A helical minibinder against a CopG domain protein

The target is a ribbon-helix-helix CopG domain-containing protein from Anaerolineae, and the sequence used may be just one domain of it. The site lies along helices in its C-terminal half, where hydrophobic side chains run among charged ones.

Target sequence: MSPKKLISTRVSKKTDEQLSELADAQGETKAHIIARAIDREYEKYKLEQEKLAQAEALRLELEQRVRDSELQLQTLNELEKAAEKFSEIAQKLGQYPDPKIIETLQAEMAEALKALERVKEERDQVDKQS

Starting binder, 75 residues: MSEEEKESEEERERKRRERWKELLQDVIDATKDVKKLAKKLKKLTEDSELSEILKQIIKLSDKIIETAKFLKKLA

Backbone model:
Amino acid sequence: MSPKKLISTRVSKKTDEQLSELADAQGETKAHIIARAIDREYEKYKLEQEKLAQAEALRLELEQRVRDSELQLQTLNELEKAAEKFSEIAQKLGQYPDPKIIETLQAEMAEALKALERVKEERDQVDKQS
Amino acid sequence: MSEEEKESEEERERKRRERWKELLQDVIDATKDVKKLAKKLKKLTEDSELSEILKQIIKLSDKIIETAKFLKKLA
Repeated sequence: MSPKKLISTRVSKKTDEQLSELADAQGETKAHIIARAIDREYEKYKLEQEKLAQAEALRLELEQRVRDSELQLQTLNELEKAAEKFSEIAQKLGQYPDPKIIETLQAEMAEALKALERVKEERDQVDKQS
Repeated sequence: MSEEEKESEEERERKRRERWKELLQDVIDATKDVKKLAKKLKKLTEDSELSEILKQIIKLSDKIIETAKFLKKLA
């Protein structure tokens, strides 16, 4: 233990009477009462600092989760836009009256659009559950 | 909640994630078939308007494939 240090200060009459009363009731010196009170205030201060640090850590974690969700949503929107353009182009392809190879390409585009629609339906089911 | 209910919920979530990845892979596979055929037809045609449409199909196919792969990676 480090040597004790002298601290001198003025206190109100009320404060001195309260300190005397506590010292008498607890069988301790005024110095011990003061030291214990400071220890309690310091522990309160440290606890509040810990609570603030925990709150900041949680805030940062939540912000990261929001950013990740925004990226996923943005990417799904891009896929949907691409699928819409794909469908539009498939309709334009139907203007060519020619033969098996165009029909085969249209059929393959229809299969890809069906797969894209299943992805959209899966997305919509998740949104309804939220 | 009970431990049994938590484990059942985790299993359902795992199955949803696997189905999600499967659906995205189906998109990739089907779109690769479209791209392959569009490239073949583009080499065969002399029609410049059709050739431009096929070029757009190939470009969009690449976009769809890349985007679906990225979504699969995020899952």

The binder lays two helices on this site. The first follows the target from Ile101 to Glu122, and the second follows it from Leu71 to Tyr96. Every mutation below is in the binder, and each candidate is compared with the working design, the best so far. All structures and outcomes here are computed, and none comes from an experiment.

The first candidate has methionine in place of Leu37, serine in place of Glu49 and phenylalanine in place of Leu74, which greatly impairs predicted binding. Leu37 originally rests on the target's Thr104 and Leu105, Leu74 meets its Gln72, and Glu49 grazes its Tyr96. The mutant has no reliable modelled pose, and blame cannot be divided among the three.

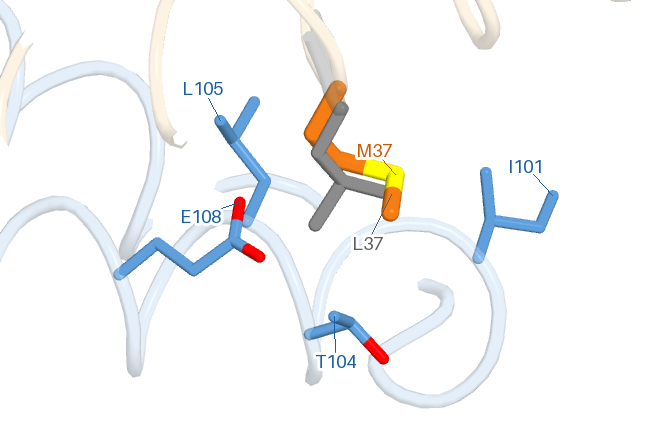
Methionine in place of Leu37 near the target's Thr104 and Leu105, with old side chains gray, new ones orange and target residues blue in all close-ups. In every panel, a dashed line is a polar contact in that particular model; the text follows the consensus of the predictions, so the two can differ.

Given alanine in place of Glu49, predicted binding drops steeply. The pose is again uncertain, which the glutamate's faint contact with the target's Tyr96 does not explain. Losing this glutamate may also have hurt the previous candidate.

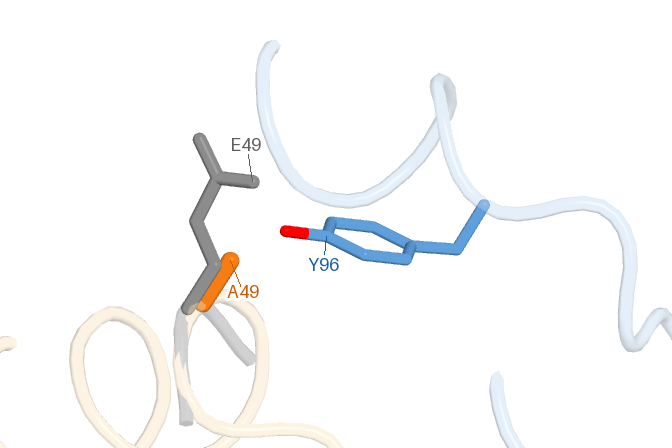
Alanine in place of Glu49, with the target's Tyr96.

For tyrosine in place of Leu71, the prediction is a large setback. The binder's leucine nestles among the target's Thr75, Leu76 and Leu79, whereas the mutant finds no convincing placement. A rigid ring with a polar hydroxyl may be too bulky for this mostly apolar patch.

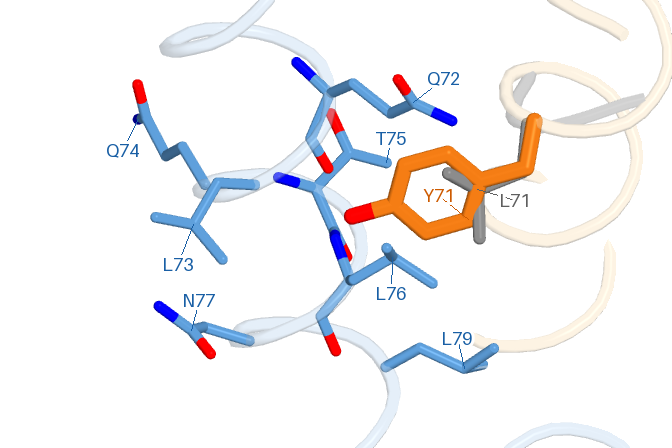
Tyrosine in place of Leu71, overlaid on the earlier pose near the target's Thr75, Leu76 and Leu79.

Introduced into the working design, glutamines in place of Arg16 and Thr31 tighten predicted binding. Thr31 only brushes the target's Ala112, but the longer Gln31 reaches its Phe86, and the binder's Leu41 gains contact with the target's Leu105. Position 16 stays peripheral. Covering the aromatic ring is a plausible benefit, although neither mutation is tested alone. Both are carried forward.

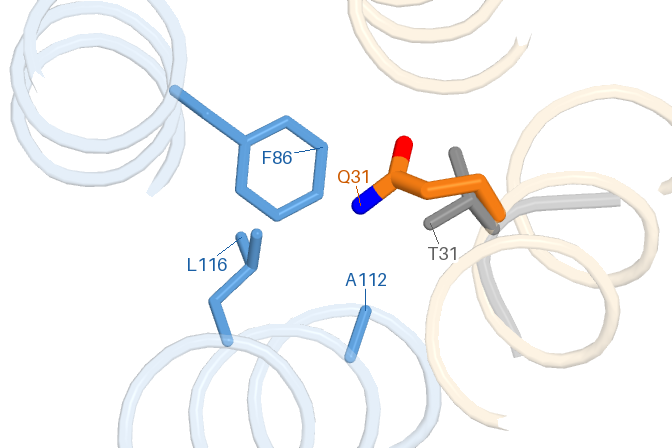
Glutamine in place of Thr31, with the target's Phe86, Ala112 and Leu116.

Taken on its own, serine in place of Met1 appears to disfavor binding in the model. Neither residue makes a lasting contact with the target, so the interface offers no explanation. Methionine stays.

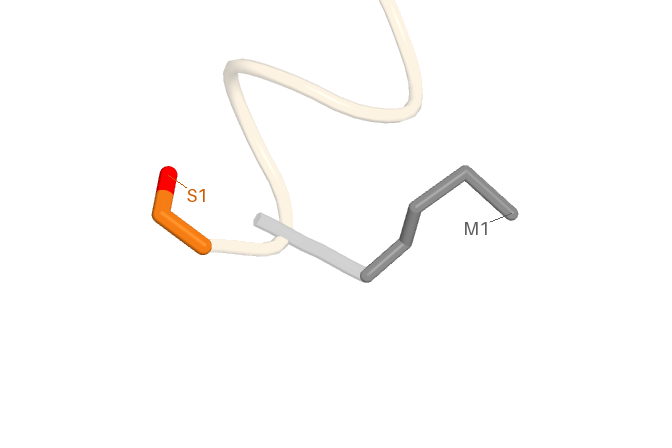
Serine in place of Met1, with the old binder overlaid on the new pose and no target residue close enough to draw.

Isoleucine in place of Leu60 improves predicted binding. In the working design, the leucine lies against the target's Lys85 and Ile89, and isoleucine adds Ala82 and Phe86. Branching nearer the backbone may fill this hollow more snugly. The binder's Ile53 also moves from the target's Tyr96 to Leu93, and its Leu50 loses a backbone hydrogen bond to Tyr96. Ile60 is kept.

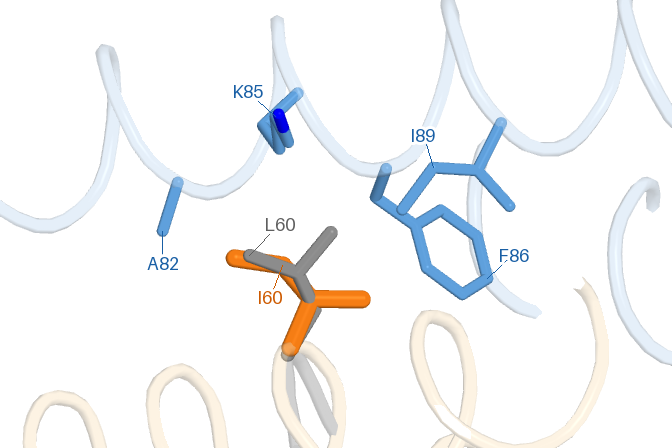
Isoleucine in place of Leu60, among the target's Ala82, Lys85, Phe86 and Ile89.

With serine in place of Met1, arginine in place of Leu37 and leucine in place of Thr67, predicted binding rises. Arg37 keeps the contacts with the target's Thr104 and Leu105 and adds a salt bridge to its Glu108, while the binder's Asp33 no longer crowds that like charge. Leu67 extends threonine's footprint on the target's Glu78 and Leu79 to Thr75. Serine was unfavorable alone, so the gain probably comes from one or both of the others. All three enter the working design.

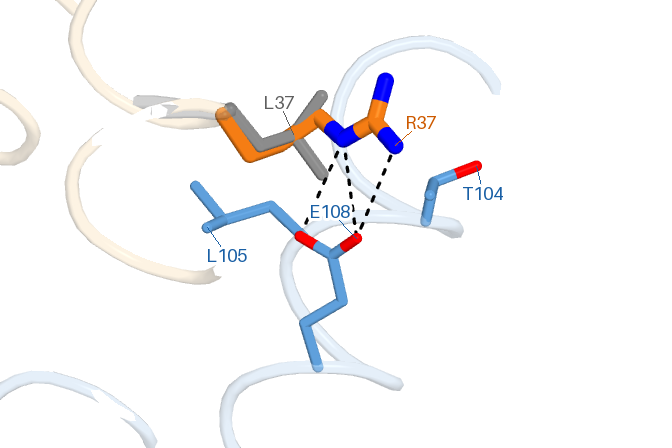
Arginine in place of Leu37, with the target's Thr104, Leu105 and Glu108.

For isoleucine in place of Trp20 and leucine in place of Val27, the predicted change is neutral. The smaller residue at 20 gives up the target's Leu76 and Val119, keeping Glu122, while Leu27 adds the target's Leu79 to Ala115 and Leu116. Loss and gain may cancel. The working design is unchanged.

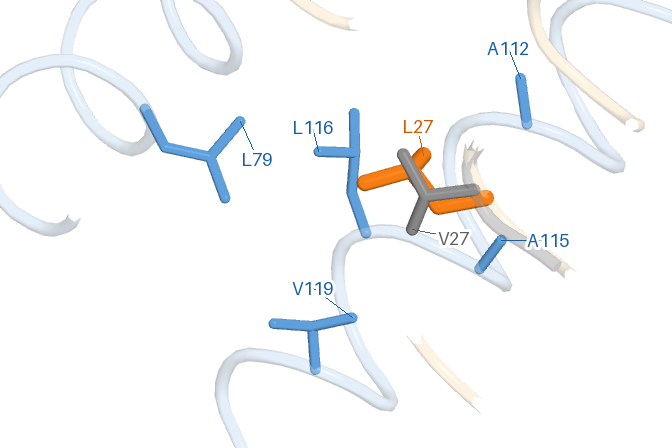
Leucine in place of Val27, near the target's Leu79, Ala115 and Leu116.

Built into the working design, glutamate in place of Arg37, serine in place of Gln56 and leucine in place of Ile60 preserve predicted binding. Glu37 still lies along the target's Thr104, Leu105 and Glu108, but like charges replace the salt bridge. Ser56 scarcely reaches the target's Ile89, and Leu60 lets go of both it and Ala82. The contacts would suggest a loss, so neither the bridge nor Ile60 seems indispensable here. None of these mutations is kept.

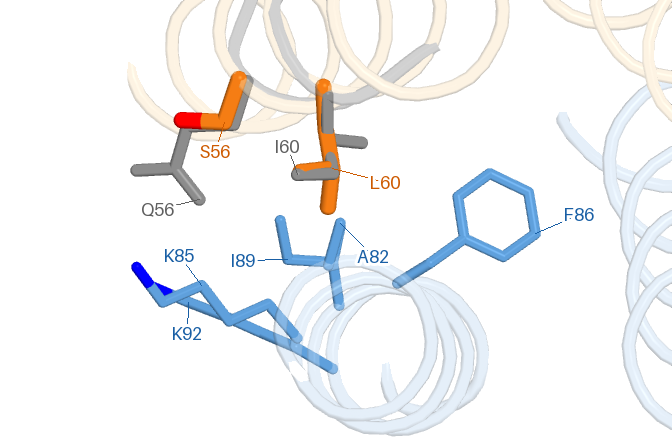
Leucine in place of Ile60 and serine in place of Gln56, near the target's Ala82, Lys85, Phe86 and Ile89.

Taken together, lysine in place of Leu54 and leucine in place of Ile57 appear to disfavor binding strongly in the model. Ile57 normally sits between the target's Ile89 and Met109, with Leu54 at the edge of its Leu105. No dependable pose remains. A charge in apolar surroundings or an altered shape at 57 could be responsible.

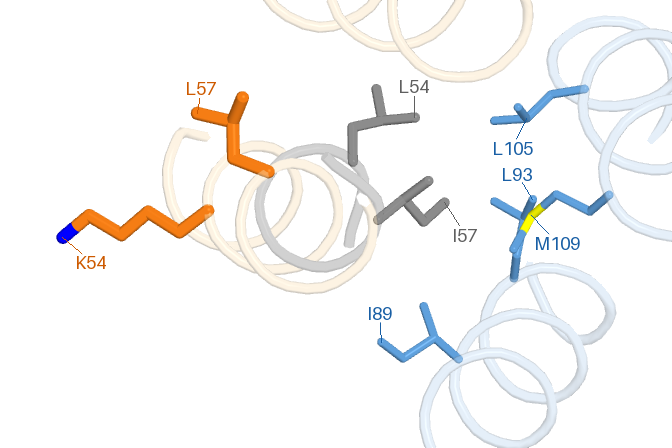
Leucine in place of Ile57 and lysine in place of Leu54, overlaid on the earlier pose near the target's Ile89, Leu105 and Met109.

Isoleucine in place of Val27 with valine in place of Leu41 does not move predicted binding. Ile27 reaches the target's Val119 as the binder's Leu24 loses it, and Val41 trades the target's Leu105 for Ile101. A salt bridge also forms between the binder's Asp26 and the target's Arg118. Contacts seem mostly to be redistributed, and the pair is set aside.

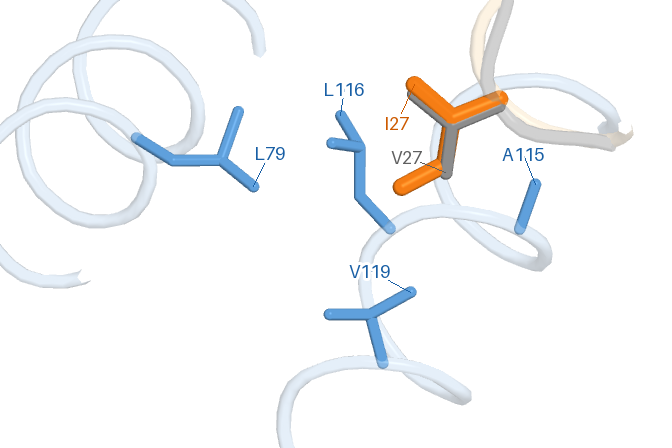
Isoleucine in place of Val27, with the target's Ala115, Leu116 and Val119.

Given isoleucine in place of Leu54, predicted binding stays level. The slight contact with the target's Leu105 disappears at no evident cost, suggesting that it contributes little. Leucine is retained.

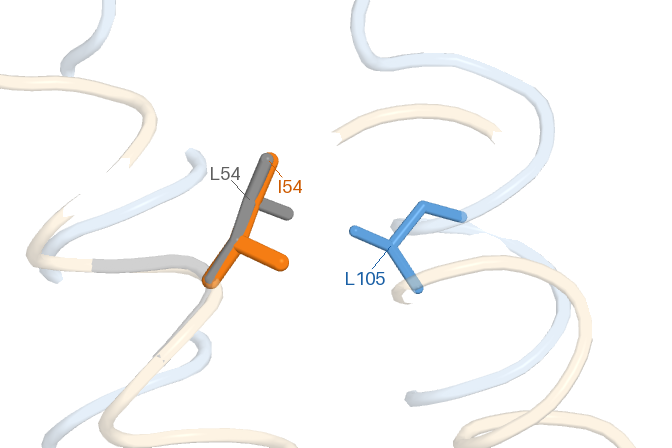
Isoleucine in place of Leu54, with the target's Leu105.

For glutamine in place of Leu23, glycine in place of Leu67 and phenylalanine in place of Leu71, the prediction is a setback. Gln23 loses the target's Arg118, Phe71 loses its Gln72, and Gly67 leaves its Thr75, Glu78 and Leu79 largely uncovered. Glycine also tends to destabilize helices, making it a reasonable but unproven suspect.

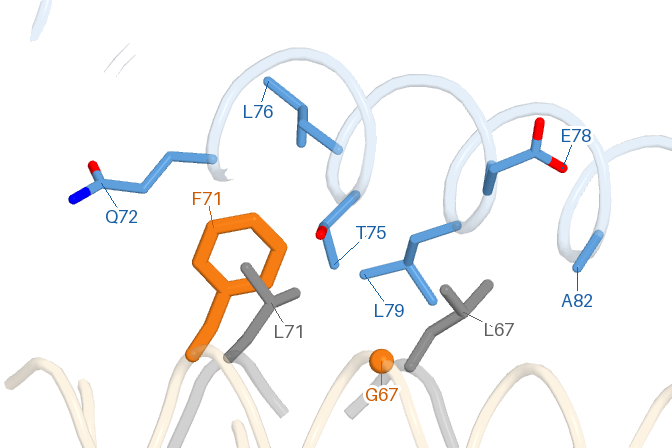
Phenylalanine in place of Leu71 and glycine in place of Leu67, near the target's Thr75, Leu76, Glu78 and Leu79.

Added to the working design, methionine in place of Trp20 and aspartate in place of Gln56 maintain predicted binding. Met20 holds the target's Val119 and Glu122 but misses Leu76, and Asp56 meets the target's Ile89 as glutamine does. The indole ring again seems replaceable, but with no gain the pair is not adopted.

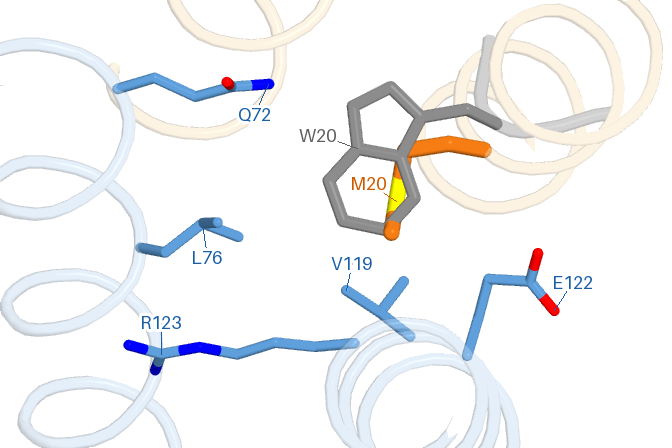
Methionine in place of Trp20, near the target's Leu76, Val119 and Glu122.

Taken as a pair, asparagine in place of Asp29 and alanine in place of Leu71 appear neutral for modelled binding. Position 29 stays off the interface. Ala71 gives up leucine's packing against the target's Gln72, Thr75, Leu76 and Leu79, and makes a backbone hydrogen bond to Gln72. This position apparently tolerates a small side chain better than tyrosine. The working design stands.

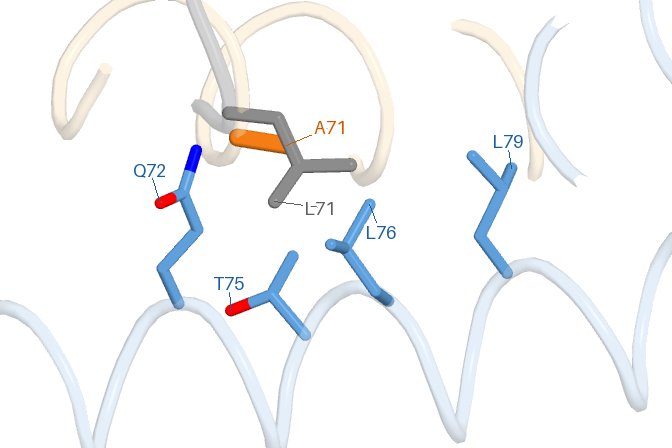
Alanine in place of Leu71, with the target's Gln72, Thr75, Leu76 and Leu79.

Combining phenylalanine in place of Leu23, serine in place of Asp33 and glutamate in place of Leu50 severely impairs predicted binding. Phe23 loses the target's Arg118, while position 33 remains marginal. Glu50 leaves the target's Tyr96, and the binder's Asp47 loses its hydrogen bond and packing there too. Disturbing that tyrosine's partners may be costly, though the altered fit at 23 could contribute.

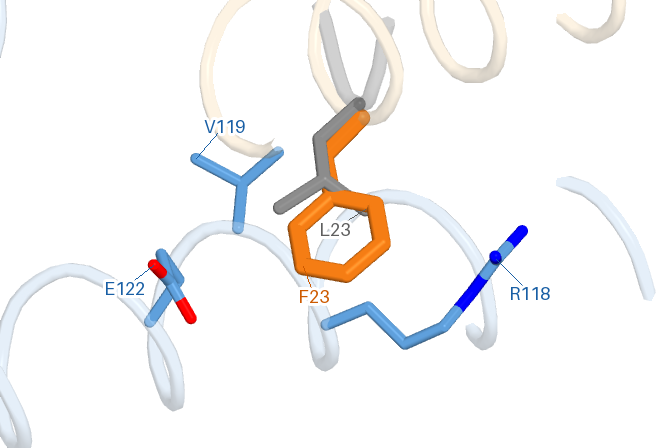
Phenylalanine in place of Leu23, with the target's Arg118, Val119 and Glu122.

With threonine in place of Gln31 and isoleucine in place of Arg37, predicted binding falls sharply. Thr31 no longer reaches the target's Phe86. Ile37 loses the target's Thr104 and the salt bridge to Glu108, which again sits close to the binder's Asp33. Since an earlier candidate manages without the bridge, suspicion falls on losing Gln31 or on isoleucine's shorter, branched shape.

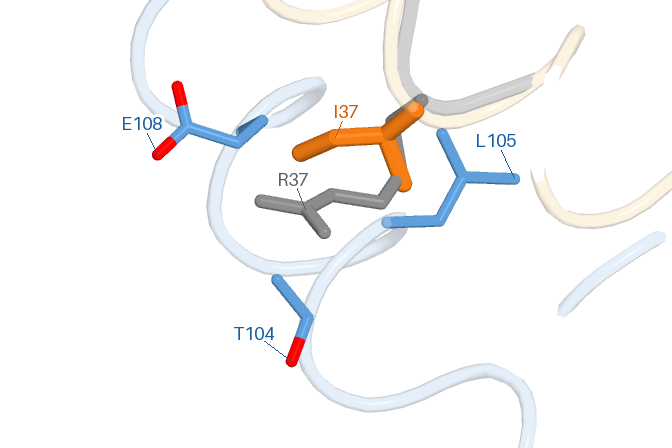
Isoleucine in place of Arg37, with the target's Thr104, Leu105 and Glu108.

For isoleucine in place of Val27 and arginine in place of Ala38, the predicted result is a setback. Ile27 again takes over the target's Val119 from the binder's Leu24, and Arg38, like alanine, only skims the target's Leu105. Ile27 was part of a neutral pair before, so a bulky charge beside that leucine is the likelier cause.

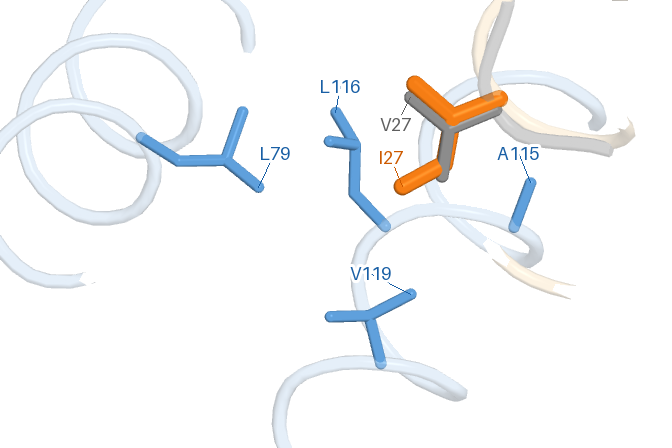
Isoleucine in place of Val27, near the target's Leu79, Ala115, Leu116 and Val119.

Placed in the working design, phenylalanine in place of Leu24, arginine in place of Ile57 and valine in place of Leu71 greatly loosen predicted binding. All three original residues touch apolar parts of the target, and the mutant cannot be positioned with confidence. Arginine between the target's Ile89 and Met109 would probably bury a charge, but its effect is not isolated.

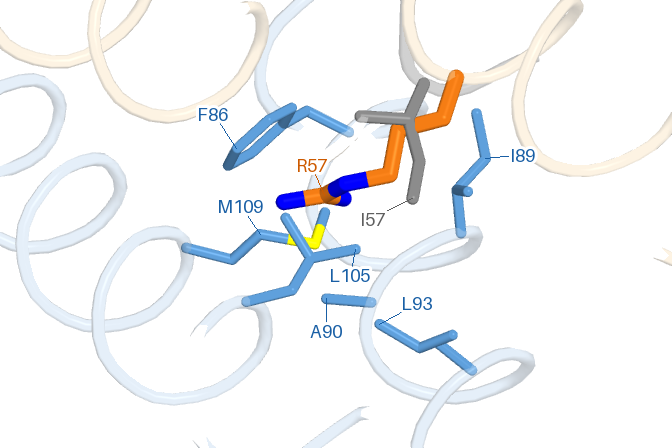
Arginine in place of Ile57, overlaid on the earlier pose near the target's Ile89, Leu93 and Met109.

The best design overall carries Ser1, Gln16, Gln31, Arg37, Ile60 and Leu67. It is predicted to bind far better than the starting binder, with a confidently modelled interface.

Final sequence: SSEEEKESEEERERKQRERWKELLQDVIDAQKDVKKRAKKLKKLTEDSELSEILKQIIKISDKIIELAKFLKKLA

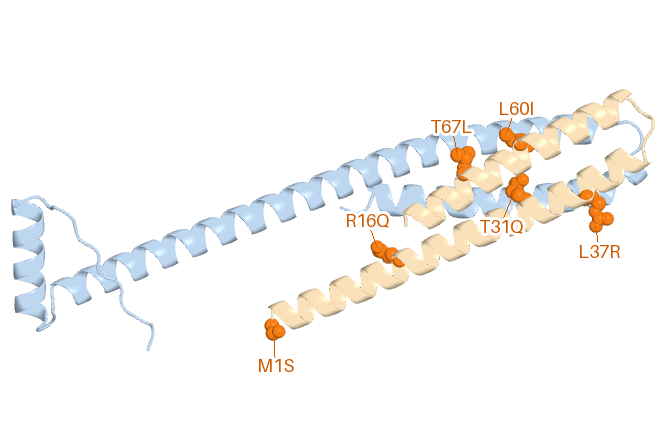
The final complex, with the target pale blue, the binder pale orange and side chains that differ from the start as orange spheres.

For this target, the predictions favor a continuous, mostly aliphatic face across both binder helices. The binder's Val34, Ile57, Ile60 and Ile64 cover the center, around the target's Phe86, Ile89 and Met109, and Gln31 reaches the same phenylalanine. Toward one end, the binder's Leu23, Val27 and Leu67 cover the target's Arg118, Leu116 and Leu79, respectively. At the other, its Asp47 and Leu50 hold the target's Tyr96. Position 37 seems to suit a long side chain that lies along the target's Thr104 and Leu105, with arginine adding a salt bridge that appears optional.

The models leave room for variation at binder positions 20 and 56, and for alanine at 71. They disfavor tyrosine at 71 and, for no clear reason, alanine in place of Glu49. On the weaker evidence of combined mutations, they also argue against glycine at 67, against replacing Leu23 or Ile57, and against charges at 38, 50 and 54, beside the target's apolar surface.